# Designing a minibinder for endoribonuclease YbeY

The target is endoribonuclease YbeY from Burkholderiales.

Target sequence: MATELSLSVQYGVADARLPRWRLRRWVQYALAGAAGDGHAGLAGAELGLRLVGLAEGRRLNREFRGRDYATNVLTFEYGTGPDGVARGDIVVCVPVLAREAREQRKTLLDHAAHLTVHGTLHALGYDHIKAGEARRMEALETAVLARMGIADPYLAA

Starting binder sequence: MENEEILFEEEVIVSDSDGSEPRIAKVVFYASGKLVVKTKPAGSDEPYREKVLKNEVTARLAKEKGLRHLIFLFLQV

Predicted complex (target, then binder):
Amino acid sequence: MATELSLSVQYGVADARLPRWRLRRWVQYALAGAAGDGHAGLAGAELGLRLVGLAEGRRLNREFRGRDYATNVLTFEYGTGPDGVARGDIVVCVPVLAREAREQRKTLLDHAAHLTVHGTLHALGYDHIKAGEARRMEALETAVLARMGIADPYLAA
Amino acid sequence: MENEEILFEEEVIVSDSDGSEPRIAKVVFYASGKLVVKTKPAGSDEPYREKVLKNEVTARLAKEKGLRHLIFLFLQV
């Protein structure tokens, strides 16, 4: 039984390589992976995804995390309601994403897919702060990306 | 003394991808149009650090566009 997805995509910055259908595809793959991993039983996911530039990314990170720099992905986890719907927002900073892709010698699309899947899993409540939880989340990310034909992001180091 | 009616209150866990400690944010929206964001490190006994993000135009837009995306709307000023 598939998780129902309501995804709102907002473009604080435009990027022709990141159309709505591609972003939705990546989120759908992440939801399917989570369902197979133990998030079975979610009635749905209501997610916002916003693409931002450096100024907005920095402002959001400062306002909500107290860090005065633009980070690559910022995730707002609202939790799962009594209706069984997980809610969250994901903010992707496109200039940071593009810089990281160059530095790690990845395509922009592969790196964007990774960050979008990563943010989606965080919005669903996955955590990678403790080592055991980090290994589980990274394994799931790698499996999801592999289903899309994208190389393991944790081997490219 | 606080007389303002709370219209909306939400707890949000905010994290990034680099493994930084996540933070809890309490977002409180008052009938007056005031928006307050209180944050602290997740799992911490530290007091919340409070910031008032009041803007009557932003608050009106948030009501018009729905609460789910409130944080994005309130930070586009």

All structures and outcomes here are computed rather than measured, so real binding may differ.

## The helix and loop near target Phe76 and Arg65

What does I71L do in the binder's second helix? It is predicted to leave binding about the same, so Ile71 stays. Isoleucine rests against target Phe76, and leucine keeps that contact while also reaching target Asp89. The site seems to accept either hydrophobic shape.

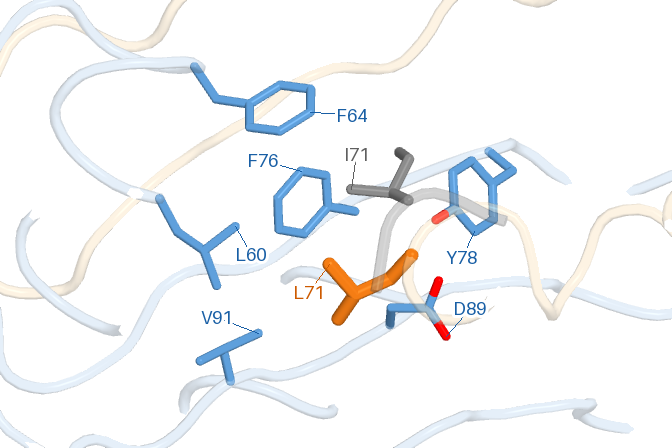
I71L near target Phe76 and Asp89, with the old side chain gray, the new one orange and target residues blue. Throughout, dashed lines are the polar contacts of just the one model drawn; the text counts only contacts that most of the models share.

How does D16N affect the loop after the binder's first strand? Predicted binding is essentially unchanged, and Asp16 is retained. Asparagine gives up the salt bridge to target Arg65 but still touches it and still hydrogen-bonds to target Thr71. New contacts from binder Leu70 and Ile71, to target Phe76 and Arg50 respectively, may compensate.

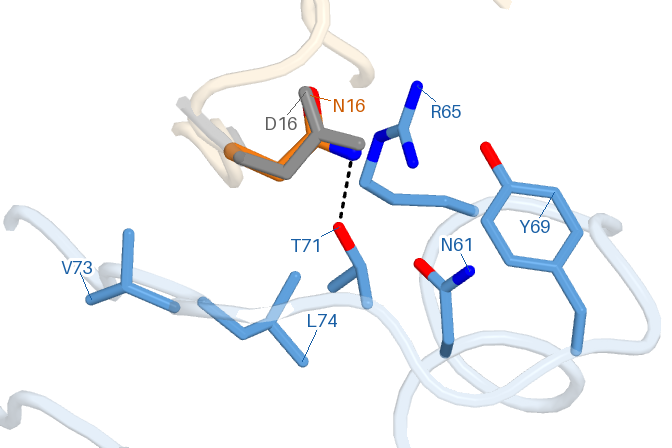
D16N beside target Arg65 and Thr71.

What happens with D16Y/S20Y/H69K? This design is expected to be a weaker binder and is dropped. The original loop residues all make polar contacts: binder Asp16 with target Arg65 and Thr71, Ser20 with target Arg65, and His69 with target Asp89. The mutant cannot be placed reliably, so its contacts offer no explanation.

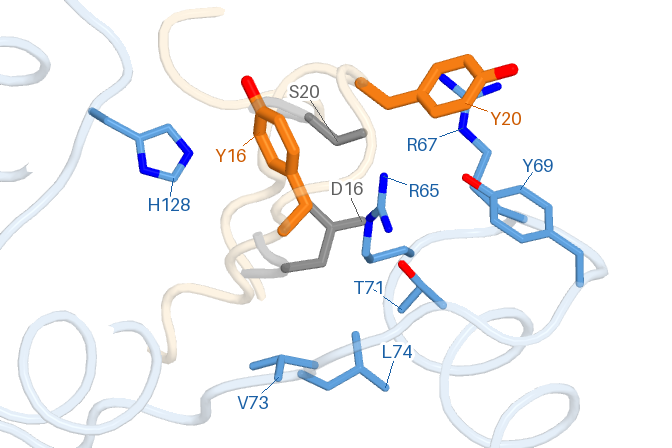
D16Y and S20Y near target Arg65 and Thr71.

## The sheet and loops around target Glu63 and Phe64

How does V14F/R68L fare? It is predicted to impair binding severely and is discarded. Binder Val14, in the first strand, nestles among target Phe64, Arg65 and Phe76, while binder loop residue Arg68 only grazes the target. No dependable binding arrangement emerges for the mutant. Phenylalanine may be too bulky for the valine's site, though its effect is not isolated.

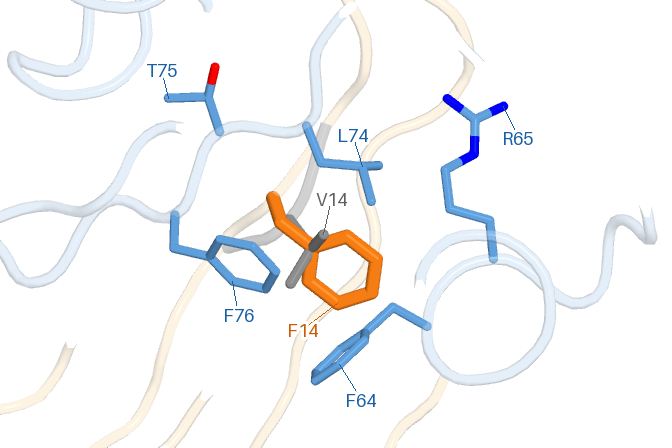
V14F among target Phe64, Arg65 and Phe76.

What does L53Y do in the fourth strand? The mutation is predicted to improve binding and joins the best design so far. Leucine hardly reaches target Glu63, whereas tyrosine lies against it and forms a hydrogen bond. A longer side chain ending in a hydroxyl probably suits this carboxylate better.

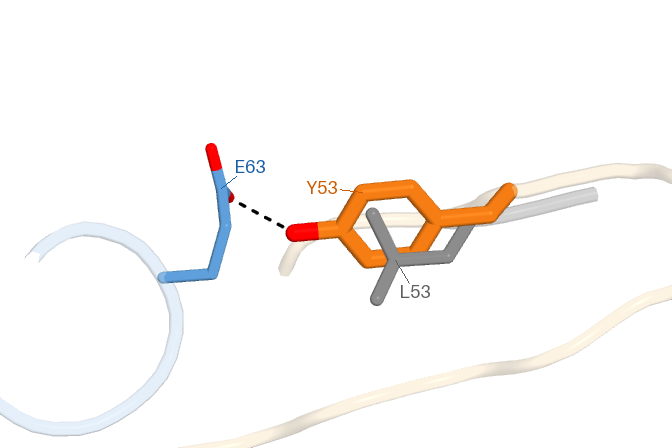
L53Y beside target Glu63.

What follows from the loop mutations D18T/Q76N? The result is expected to be a stronger binder, and both are carried forward. Binder residue 18 only brushes target His128 before and after, and residue 76 has no lasting contact in either form. Elsewhere, binder Ser15 gains a hydrogen bond to target Thr75, while binder Asp16 loses its packing against target Thr71. These contacts do not clearly explain the gain.

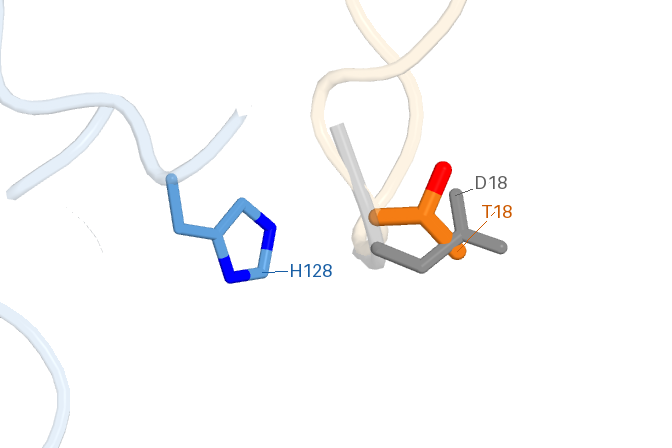
D18T near target His128.

## The surface around target Phe76, Tyr78 and Asp89

What is the effect of R23V/I71E? The pair is predicted to impair binding greatly and is not kept. In the second strand, binder Val23 touches target Arg65 as arginine did. Binder Ile71, however, lies against target Gly48, Arg50, Phe76 and Asp89, and glutamate holds none of these contacts as the binder shifts. A negative charge probably fits poorly beside an aromatic ring and an aspartate.

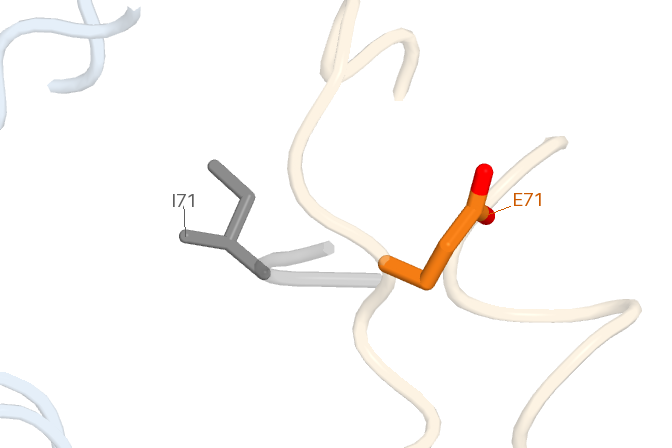
I71E, with the old binder laid onto the new pose.

How does the binder respond to V12N/F74Q? A much weaker binder is expected, so neither mutation stays. Binder Val12 spans target Phe76, Glu77 and Tyr78, but asparagine keeps only Tyr78. In the binder's second helix, Phe74 meets target Leu60 and Phe64 and has a backbone hydrogen bond with target Arg59, all lost with glutamine. Both amides plausibly remove useful hydrophobic packing.

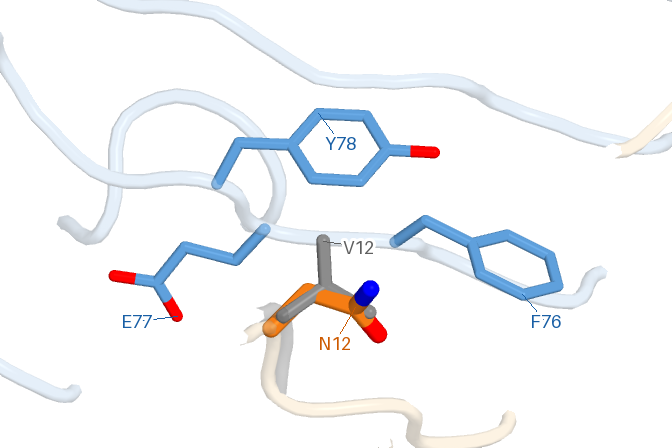
V12N beside target Phe76, Glu77 and Tyr78.

What about I13R/H69F? It is predicted to impair binding and is set aside. Binder Arg13 preserves isoleucine's packing and backbone pairing with target Glu77. Binder His69 touches target Leu47 and Gly48 and hydrogen-bonds to target Asp89, whereas phenylalanine, whose ring cannot make that bond, has no stable contact. This points to H69F as the likelier cause without proving it.

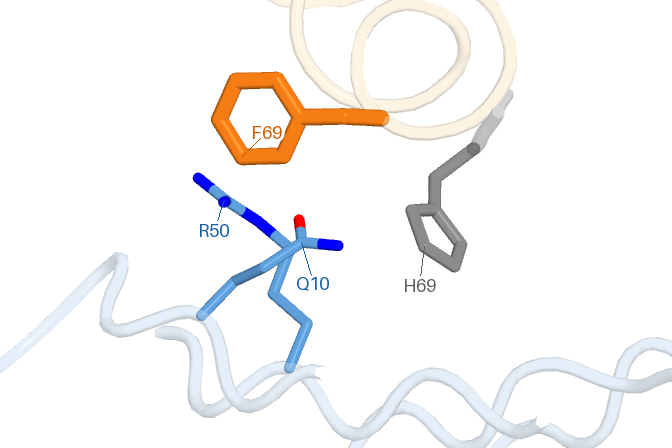
H69F near target Gln10 and Arg50, with the old binder laid onto the new pose.

## The strand along target Thr75 and Glu77

What does V14I/V37L do? This design is expected to be a far weaker binder, and both valines remain. Binder Ile14 keeps target Phe64, Arg65 and Phe76 but loses Leu74. In the third strand, binder Leu37 keeps target Phe64 and adds Glu63. Meanwhile, binder Ala25 loses target Phe64, and binder Ser15 and Ser17 each lose a hydrogen bond. The extra bulk may prevent the sheet from seating closely.

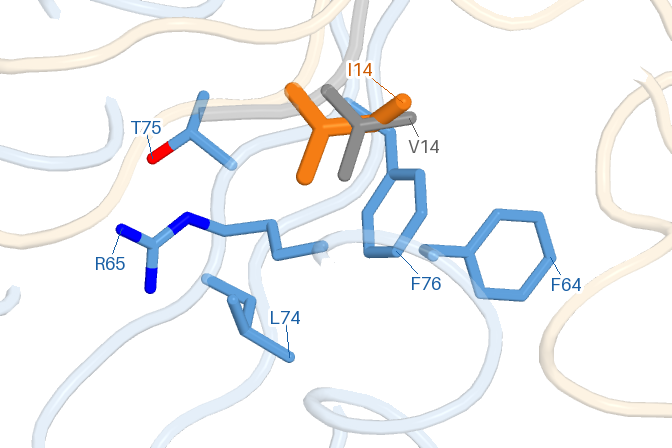
V14I among target Phe64, Leu74 and Phe76.

How does V14Q/G19H/E21Q compare with the best design so far? It is predicted to impair binding sharply and is dropped. The mutations put a polar group in binder Val14's largely hydrophobic site, enlarge Gly19, which has a backbone hydrogen bond with target His128, and neutralize Glu21, the salt-bridge partner of target Arg67. Any could matter, but the modelled complex is too uncertain to tell.

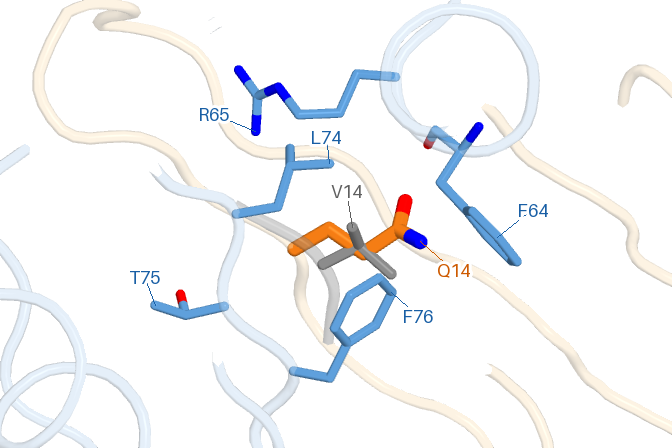
V14Q among target Phe64, Leu74 and Phe76.

What comes of E2S/E10Q/S15L? A stronger binder is expected, and all three mutations are carried forward. Binder residue 2 makes no persistent contact, and binder residue 10 touches target Tyr78 either way. Leu15 gives up one of serine's hydrogen bonds to target Thr75, but keeps the backbone pairing and now leans on target His122. That added packing is a plausible source of the gain, although S15L is not tested alone.

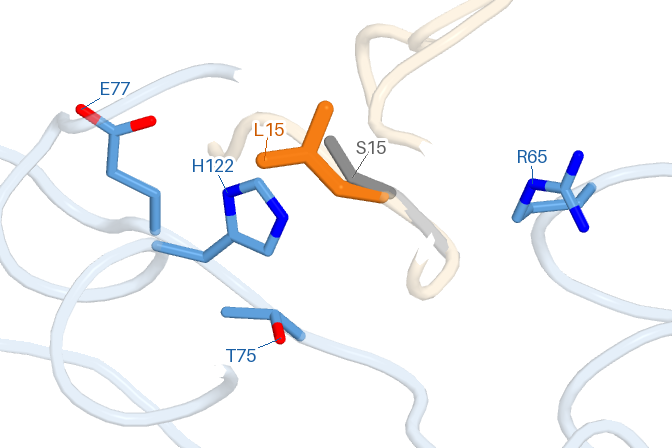
S15L beside target Thr75 and His122.

## The sites around target Arg65 and Tyr78

What happens with D16K/R68L? The pair is predicted to impair binding heavily and is rejected. Binder Asp16's salt bridge with target Arg65 gives way to two positive charges close together. Binder Arg68, which by now pairs with target Glu46, becomes a leucine that only skims target Tyr78 and Asp89. Since D16N is tolerated, repulsion or the loss of Arg68 seems a better explanation than the missing Asp16 bridge alone.

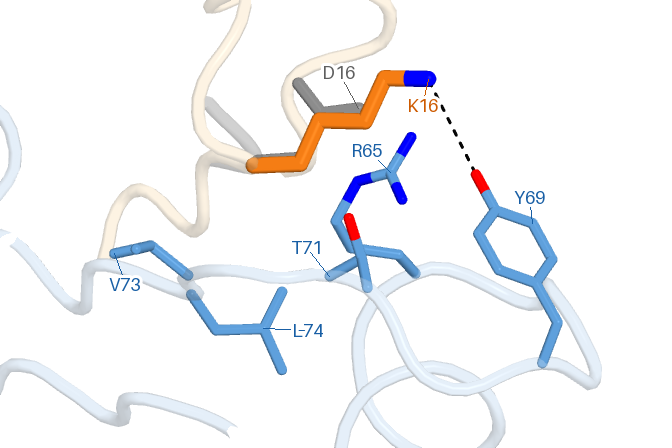
D16K beside target Arg65 and Thr71.

How does F8N/Q10H play out in the first strand? It is expected to give a much weaker binder and is not adopted. Binder Phe8's faint contact with target Tyr78 disappears, while His10 touches that tyrosine as glutamine did. Elsewhere, binder His69 loses packing with target Asp89, and binder Leu70 with target Phe76. The small local changes do not account for so large an effect.

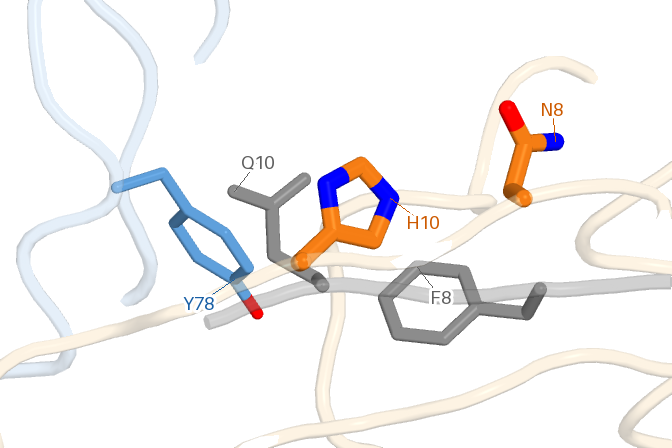
Q10H and F8N near target Tyr78.

What does G19L/L70N do? It is predicted to impair binding severely, so neither mutation is kept. Binder Gly19 lightly touches target His122, His128 and Ile129, while Leu70, in the second helix, sits against target Phe64, Phe76 and Tyr78. The mutant has no trustworthy placement. Asparagine may suit that aromatic cluster poorly, or leucine may strain the loop.

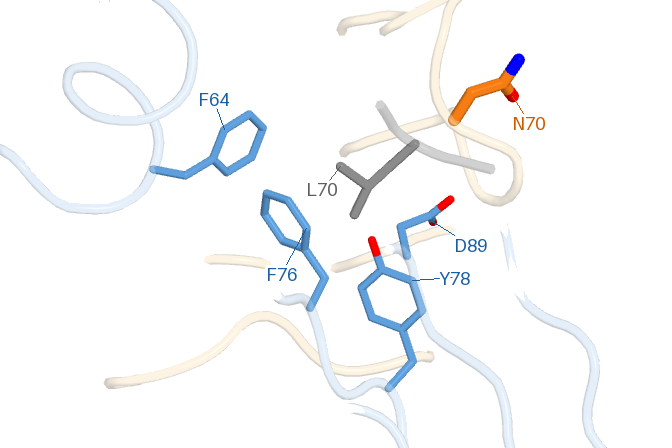
L70N among target Phe64, Phe76 and Tyr78.

What is the result of D16P/L75V? This design is expected to be a far weaker binder and is discarded. Before mutation, binder Asp16 pairs with target Arg65, and binder loop residue Leu75 touches target Arg50. Proline could distort its loop and valine could fall short of the target, but the complex is too poorly defined to show either.

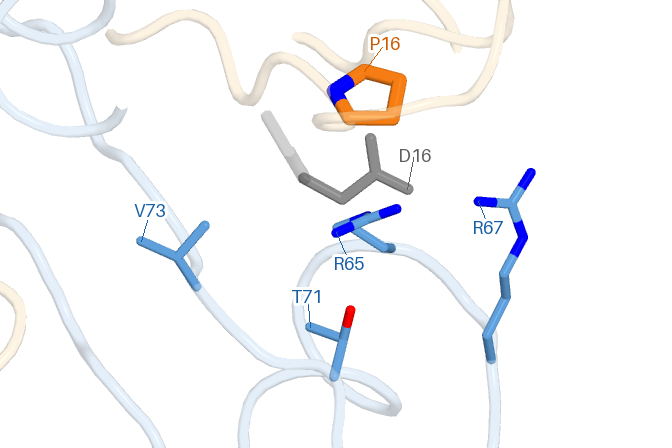
D16P near target Arg65 and Thr71.

## The whole interface

The best design overall carries E2S/E10Q/S15L/D18T/L53Y/Q76N. It is expected to be a far stronger binder than the starting design, and its interface is modelled with confidence.

Final binder sequence: MSNEEILFEQEVIVLDSTGSEPRIAKVVFYASGKLVVKTKPAGSDEPYREKVYKNEVTARLAKEKGLRHLIFLFLNV

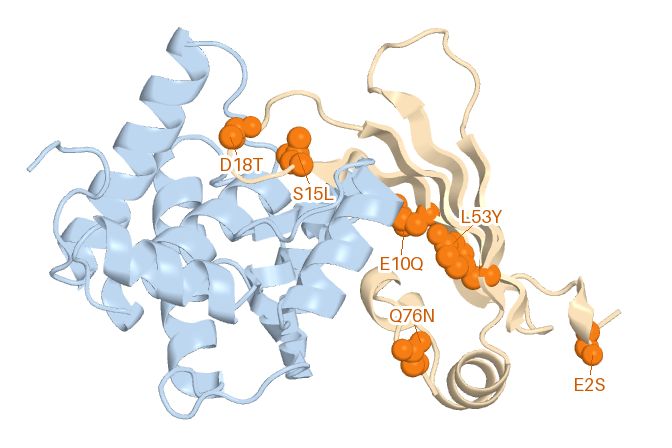
The final complex, with the target pale blue, the binder pale orange and side chains that differ from the start as orange spheres.

The predictions favor a binder strand whose residues 13 and 15 pair with the backbone of target Glu77 and Thr75, with leucine at 15 reaching target His122. They also favor hydrophobic cover for target Phe64, Phe76 and Tyr78, supplied by compact valines at binder positions 12, 14 and 37, along with Leu70, Phe74 and isoleucine or leucine at 71.

Around this core, the favored polar partners are binder Tyr53 and Lys51 for target Glu63, His69 for target Asp89, Arg68 for target Glu46, Glu21 for target Arg67, and aspartate or asparagine at 16 for target Arg65.

The predictions argue against larger side chains at binder position 14, polar replacements in the hydrophobic core, lysine, tyrosine or proline at 16, and replacing Arg68 or His69. These warnings all come from combined mutations, so each position's share remains uncertain.